# Side-chain chemistry of a minibinder against a bacterial ATPase

The site on this bacterial ATPase posed a problem of mixed chemistry: a binder had to cover both a largely polar loop and a helix on which nonpolar side chains lay among acids and amides. Binding was assessed from computed models of each complex, so neither the structures nor the outcomes were measured.

Target sequence: MAQKNYRVLLLGLVSISISTSAEVVDVATSGFFARNEVIINAPPEKVYSALLQVGSWWDPEHTYSGDAANMSIAATPGGCFCEVMKDGGSIQHMEVIYLQPGVTLRMAGGLGPLQQDGVAGSLTWGMAADGPATKVTQTYSVGGYRQGGFVEMAPLVDQVLNTQLQRLHRFIETGTP

Starting binder, 71 residues: QSLLELMNPEQRELWERILRKQLRRIQRMKYELERLPGDPGAAELRDEYEFAKRAFRSTLRAFREAVRRAQ

Computed backbone of the complex, before any changes:
């Protein structure tokens, strides 16, 4: 049996792609893992500074307030990735759990919509110099319990995260996300 | 590239199921809110409802464009 035919048959419901930049979603009963990568034409310290300016590039369609400018990241362990809402409410999307300027930002949490589920998540932005540019690796590892599982949630979350990575990329290179 | 940009028949069916489930959830939230007009205790449900509508419109727009490009 040809190995590619066997893999296609076994992974028919999972994204099967020759892409080197986005996917692979490992989906299990207990969680999922997503990875996205880009090369950004800026040095790592500039990428890191832009990453922290979340209100300038995050997709406003994936906010509670409708306006990404209401979002912020406090760059310290225990710092909030938070959004302020119009009625005086607020929500923590994630909590900063590790950072090394120009190298790594890691945040824990369920990205808002998963907060009501019994899940934990670890979102990591890694930055590695690639000559004058930066290779950015975005990973999200989610585990726990969700009624209905993760088969349909995983590709939705991956798409949202990939959209955010692409917006960060455009923001850094052009000033407009 | 996003999964929506690589639309084959299996991906189209998966995303159609995802979108239908999101729409049903939005409709349930709408129904619940209509039974609680102005109730401060429903603030979280209102926030989730507005988020879900916004996110659904964004995903649906992307899905329709991907389907159009694939045909």
């Amino acid at each position: 049996m040809a190995q590619k035919n066997y893999r296609v048959l076994l992974l028919g419901l999972v994204s099967i792609s020759i892409s080197t930049s986005a996917e692979v979603v490992d989906v299990a009963t207990s969680g999922f893992f997503a990875r996205n990568e880009v090369i950004i034409n800026a040095p790592p310290e500039k990428v890191y500074s832009a990453l922290l300016q979340v209100g300038s590039w995050w997709d406003p369609e994936h906010t509670y307030s409708g306006d990404a400018a209401n979002m912020s990241i406090a760059a310290t362990p225990g710092g909030c990735f938070c959004e302020v809402m119009k009625d005086g409410g607020s929500i923590q999307h994630m909590e900063v759990i590790y950072l090394q300027p120009g190298v790594t930002l890691r945040m824990a949490g369920g990205l808002g919509p998963l907060q009501q589920d019994g899940v934990a998540g670890s979102l990591t932005w890694g930055m590695a110099a690639d000559g004058p540019a930066t290779k950015v690796t975005q990973t999200y590892s989610v585990g726990g319990y969700r009624q209905g599982g993760f088969v349909e949630m995983a590709p939705l979350v991956d798409q949202v995260l990939n959209t955010q990575l692409q917006r960060l990329h455009r923001f850094i290179e052009t000033g407009t996300p | 590239q996003s999964l929506l940009e690589l639309m084959n028949p299996e991906q189209r069916e998966l995303w159609e199921r995802i979108l239908r489930k999101q729409l049903r959830r939005i409709q349930r939230m709408k129904y619940e809110l209509e039974r609680l007009p102005g109730d401060p205790g429903a603030a979280e449900l209102r926030d989730e409802y507005e988020f879900a509508k916004r996110a659904f419109r964004s995903t649906l727009r992307a899905f329709r464009e991907a389907v159009r490009r694939a045909q």

In the starting model, the binder's first helix lay against E152, P155, L156 and Q159 of the target helix, while its second helix met the target loop around E61 to G66. Each round mutated the best design so far and was compared with it. Mutations always refer to the binder.

## The second helix and the target loop

Round 1 combined F51W and R54N. Binder F51 had rested against target H62, T63, Y64 and P113, while R54 lay along target E61 and G66 and hydrogen-bonded to the T63 backbone. Carrying both mutations, the design was predicted to be a far weaker binder. It could not be placed reliably on the target. The larger ring may have crowded the loop, or asparagine may have fallen short of it.

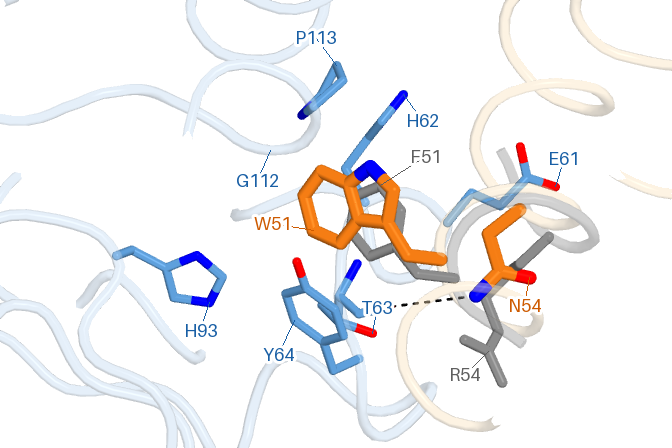
F51W and R54N beside target E61, H62, T63, Y64 and P113, with old side chains gray, new ones orange and target residues blue. Each close-up shows one of several predicted models, with close polar atoms joined by dashes; some don't hold up in repeat predictions, and the text doesn't count them.

Round 2 paired K21L, which removed a salt bridge from the first helix to target E152, with F51Y, which added a hydroxyl to the ring facing the target loop. The pair was predicted to render the binder much less potent, and again no dependable arrangement emerged. Either the lost charge pair or a poorly accommodated hydroxyl could have been responsible.

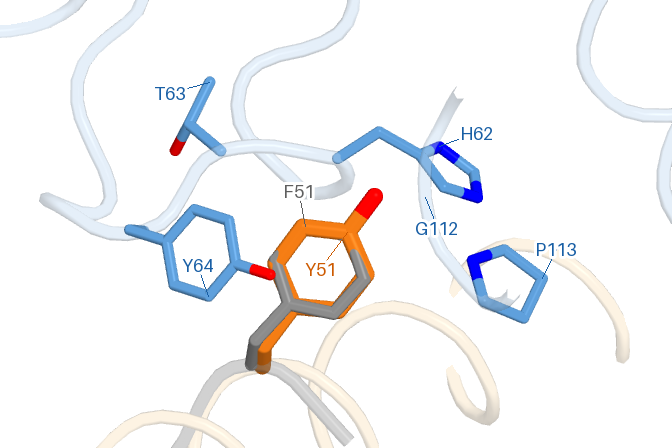
F51Y beside target H62, T63, Y64 and P113.

Round 3 introduced Q1V, where the binder's first residue had grazed target S21, and R54Q, at the arginine bonded to the loop backbone. Following these mutations, the binder was expected to bind far more weakly. Its position was uncertain. Glutamine lacks arginine's reach and charge, a possible explanation, although Q1V was not tested separately. The starting design remained in place.

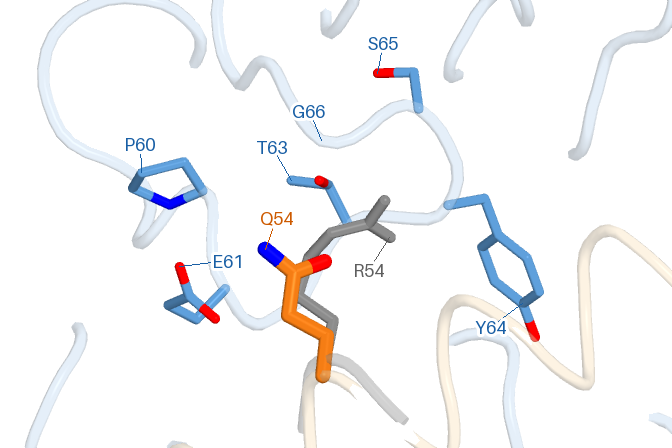
R54Q, laid onto the earlier design's pose, beside target E61, T63, Y64 and G66.

## The N-terminal loop and the length of the second helix

Round 4 tested E5G alone, in the binder's N-terminal loop, where the glutamate had made no lasting contact with the target. The complex showed improved binding in the prediction, and the mutation was kept. Glycine made no lasting contact either, but the binder shifted. Its L3 and L4 reached target Q159 and N162, while W15 left target P155 and L156, I18 left target E152, and K21 neared the like-charged target R146. Glycine's flexibility may have let the N-terminus settle against the target helix.

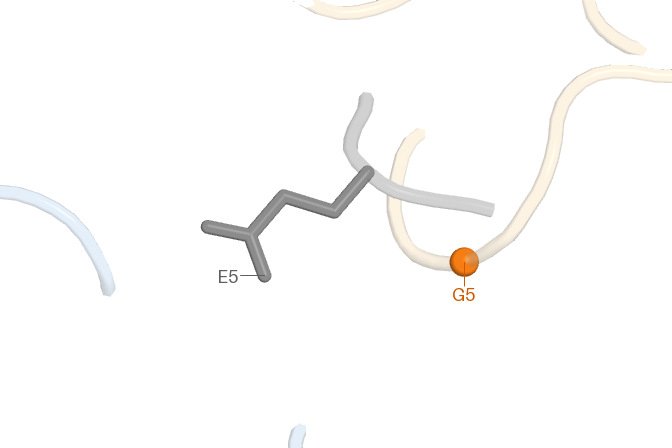
E5G, with the old binder laid onto the new pose and no target residue close enough to be drawn.

Round 5 made D47H and A55L in the second helix. D47 had only brushed target Y64 and M85, and A55 target E61 and H62. With both, the design was probably a stronger binder, and it became the best design so far. H47 lay against target M85 and D87 and hydrogen-bonded to D87, while L55 reached target L156. The binder shifted again: W15 regained target P155 and L156, L14 met target E152, and L3 and L4 lost their hold. Replacing an acid near an acid and covering a nonpolar patch could both have helped.

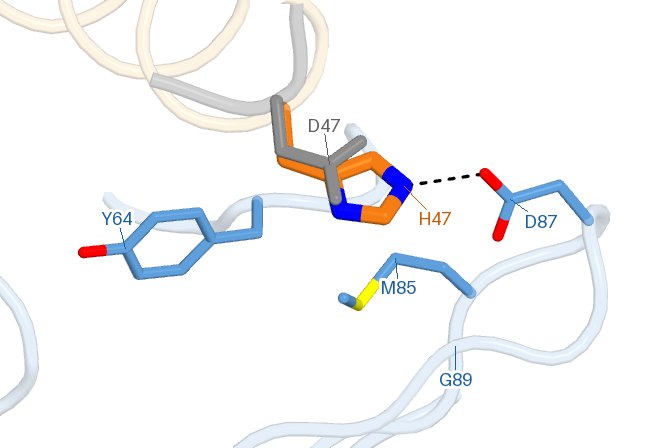
D47H beside target Y64, M85 and D87.

Round 6 joined Q11M, at a first-helix position without persistent target contact, to R57K, whose arginine formed a salt bridge with target E61. The modelled binder was about equally potent, and neither mutation was retained. M11 stayed clear of the target, K57 kept the salt bridge, and binder L4 returned to target Q159. Either positive side chain apparently served.

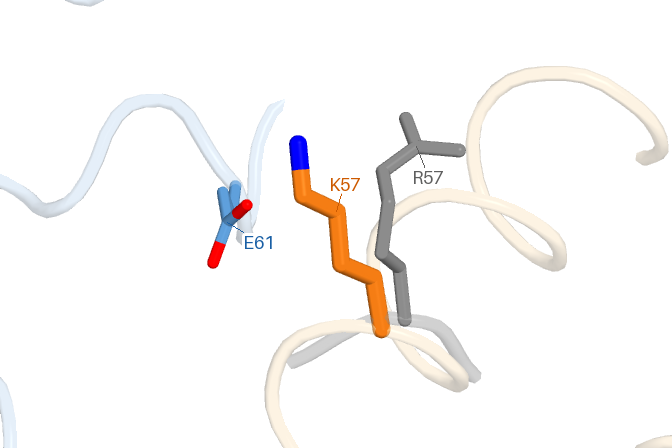
R57K beside target E61.

Round 7 tested R54I alone. The arginine still lay along target E61 and G66, with its hydrogen bond now directed to the Y64 backbone. Following the mutation, the binder was predicted to bind far more weakly, and it was discarded. No reliable placement was found. Here the loss belonged to position 54 alone. Together with the asparagine and glutamine variants, it suggested that the loop called for a long, positive hydrogen-bond donor.

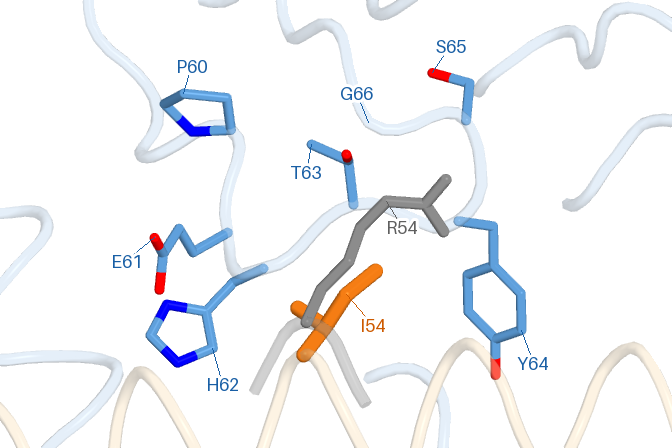
R54I beside target E61, T63, Y64 and G66.

Round 8 combined L4D in the N-terminal loop with T59I in the second helix, where the old residues had skimmed target Q159 and L156, respectively. The computed complex showed improved binding, and both were carried forward. D4 hydrogen-bonded to target N162, and I59 nestled against target L156 and Q159. Binder L3 gained side-chain contact and a backbone hydrogen bond with Q159, and Q1 reached target V24, although L14 left target E152. Each new side chain seemed suited to its partner, an acceptor facing an amide and a hydrocarbon facing leucine, but their contributions were not separated.

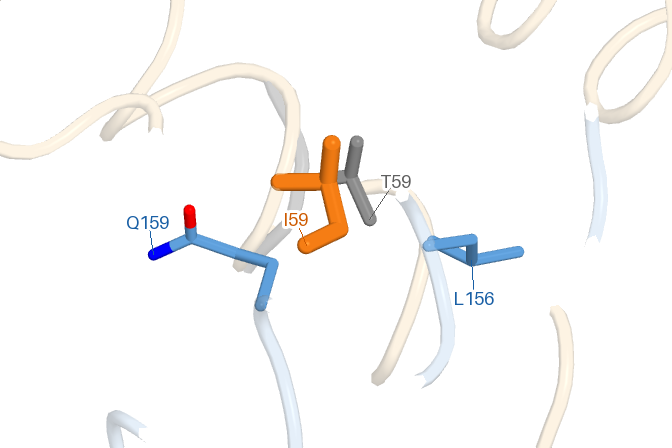
T59I beside target L156 and Q159.

Round 9 made H47Y and S58N. H47 had contacted target M85 and hydrogen-bonded to D87, while S58 had rested on target E61 and hydrogen-bonded to H62. Carrying the pair, the design was probably a weaker binder, and it was set aside. Y47 kept the histidine's contacts, and N58 kept the hydrogen bond but leaned on H62 instead of E61. Binder Q1 lost target V24. The larger side chains may have fitted less well, though such similar contacts explained little.

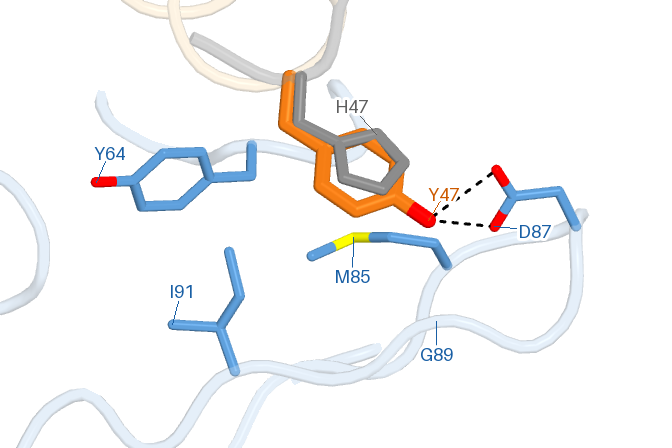
H47Y beside target Y64, M85 and D87.

## The interface around the target helix

Round 10 introduced Q1M and E10V. Q1 had touched target V24 and hydrogen-bonded to its backbone, whereas E10, in the first helix, had no regular partner. The mutations were predicted to leave potency about the same and were not kept. Neither new residue engaged the target consistently, which implied that the V24 contact contributed little.

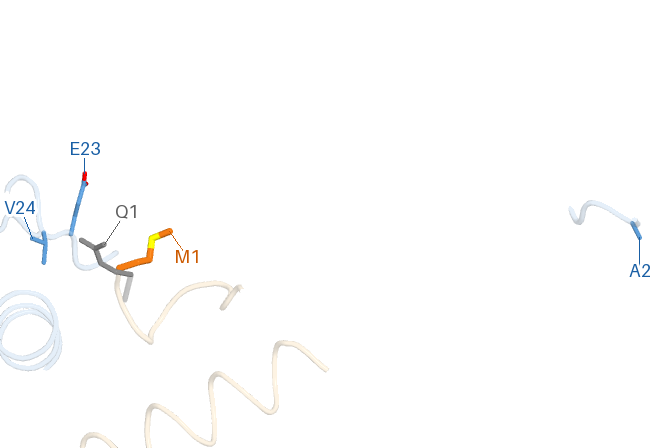
Q1M near target E23 and V24.

Round 11 placed a methionine in each helix, through Q22M and A62M. Q22 had been in marginal contact with target L156, and A62 in no sustained contact. Following these mutations, the binder was expected to bind more strongly, and it became the best design so far. M22 settled against target L156, and M62 reached target Q159 and T163. Binder L55 added contact with target H62, while I59 lost target Q159. The flexible, nonpolar side chains probably covered more of the target helix, although neither could be credited alone.

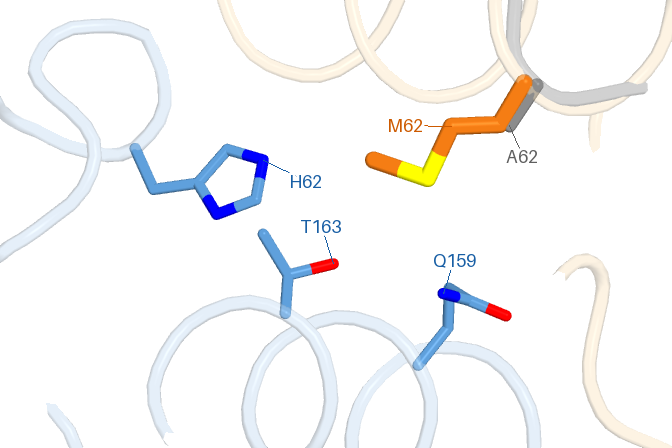
A62M beside target H62, Q159 and T163.

Round 12 paired L14R with E48M. In the first helix L14 had leaned on target P155, and in the second E48 had lain against target Y64 and hydrogen-bonded to it. The predicted complex showed impaired binding, and the pair was dropped. R14 only grazed P155, and M48 met target Q116 instead of Y64. The loss of a nonpolar contact, a hydrogen bond or both could have accounted for the decline.

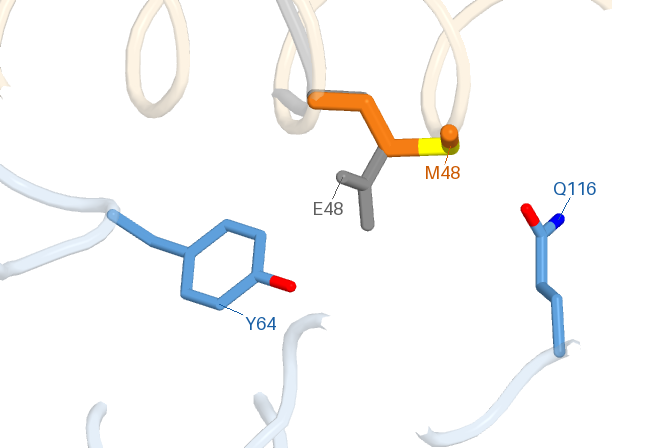
E48M beside target Y64 and Q116.

Round 13 made L14M, again opposite target P155, and A43Q, where the second-helix alanine had lightly touched target D87. With these, the design was probably no different as a binder, and it was not adopted. M14 preserved the proline contact and Q43 hydrogen-bonded to D87, but binder L55 lost target L156. Methionine seemed an adequate nonpolar substitute, and the added bond brought no evident net gain.

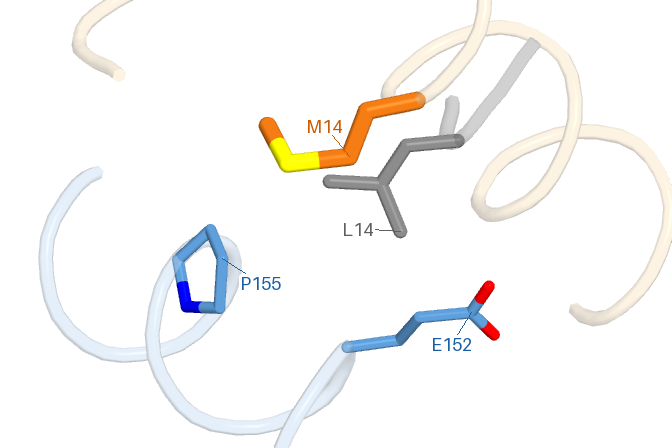
L14M beside target E152 and P155.

Round 14 combined L3Y and I18L. L3 had held target Q159 through side-chain contact and a backbone hydrogen bond, and I18, in the first helix, had covered target E152 and P155. The mutations were predicted to render the binder much less potent and were rejected. Y3 had no stable partner, and L18 retained only E152. Binder D4, M22 and L55 also lost contact with target N162, L156 and H62, respectively. A change of shape at either position may have unsettled the wider interface.

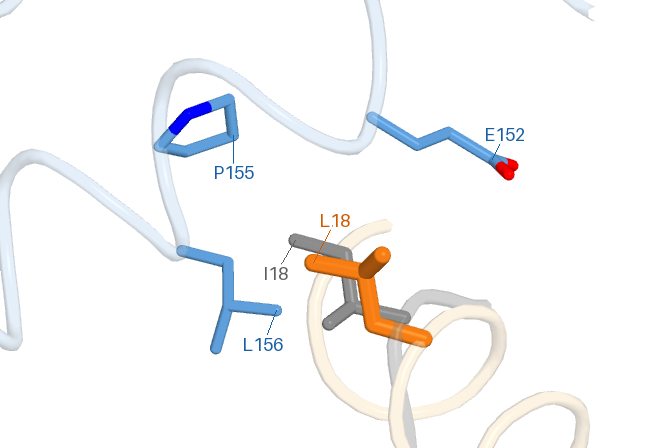
I18L beside target E152, P155 and L156.

## The N-terminal edge

Round 15 tested Q1S alone, the glutamine by then making only glancing contact with target V24. The modelled binder bound about as strongly as before, and the mutation was not kept. S1 brushed target E23, D158 and Q159, consistent with a loosely held terminus.

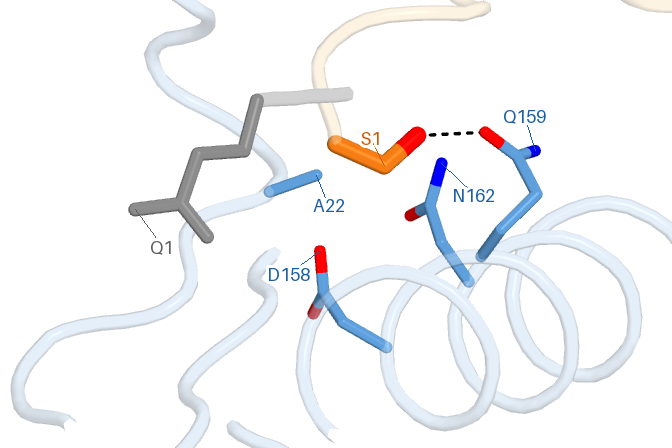
Q1S, with the old binder laid onto the new pose, near target D158, Q159 and N162.

Round 16 paired Q1N, at that same glutamine near target V24, with D4N, whose aspartate had hydrogen-bonded to target N162. The complex showed essentially unchanged binding in the prediction, and neither was adopted. N1 skimmed target S21, while N4 hydrogen-bonded to target Q159 and N162. Hydrogen bonding at position 4 evidently did not require a charge.

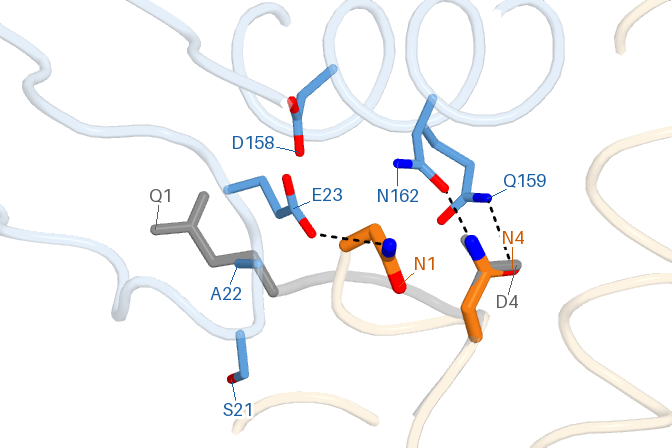
Q1N and D4N, with the old binder laid onto the new pose, near target S21, Q159 and N162.

## What the target asked of a binder

The best design overall came from round 11 and carried L4D, E5G, Q22M, D47H, A55L, T59I and A62M. Its interface was modelled with confidence, and it was predicted to bind far better than the starting design.

Final binder: QSLDGLMNPEQRELWERILRKMLRRIQRMKYELERLPGDPGAAELRHEYEFAKRLFRSILRMFREAVRRAQ

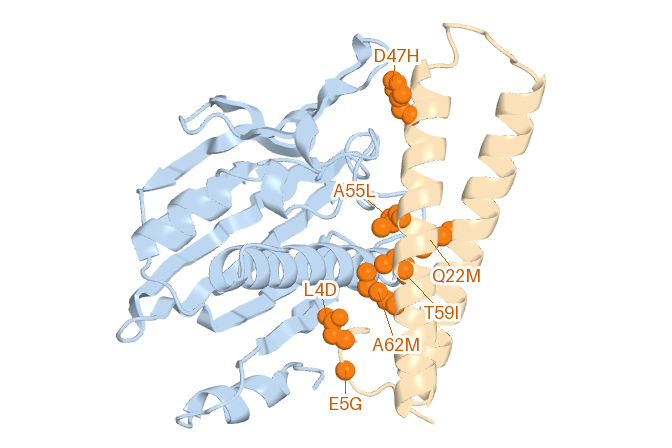
The whole final complex, with the target pale blue, the binder pale orange and side chains that differ from the start as orange spheres.

At the target loop, the predictions favored arginine at binder position 54, the clearest requirement. They also supported F51 against target H62 to Y64 and P113, E48 bonded to target Y64, a small donor at 58 for target H62, and histidine at 47 for target M85 and D87, although these were only changed alongside other mutations.

At the target helix, the predictions favored nonpolar side chains at binder positions 14, 15, 18, 22, 55, 59 and 62, covering target P155, L156, Q159 and T163, with binder R17 and K21 pairing with target E152. The N-terminal loop was best served by L3, a hydrogen-bonding residue at 4 and glycine at 5, whereas position 1 accepted several side chains.

Above all, the predictions argued against replacing R54. More tentatively, they disfavored enlarging F51, removing the charge of K21, and the combinations H47Y with S58N, L14R with E48M, and L3Y with I18L.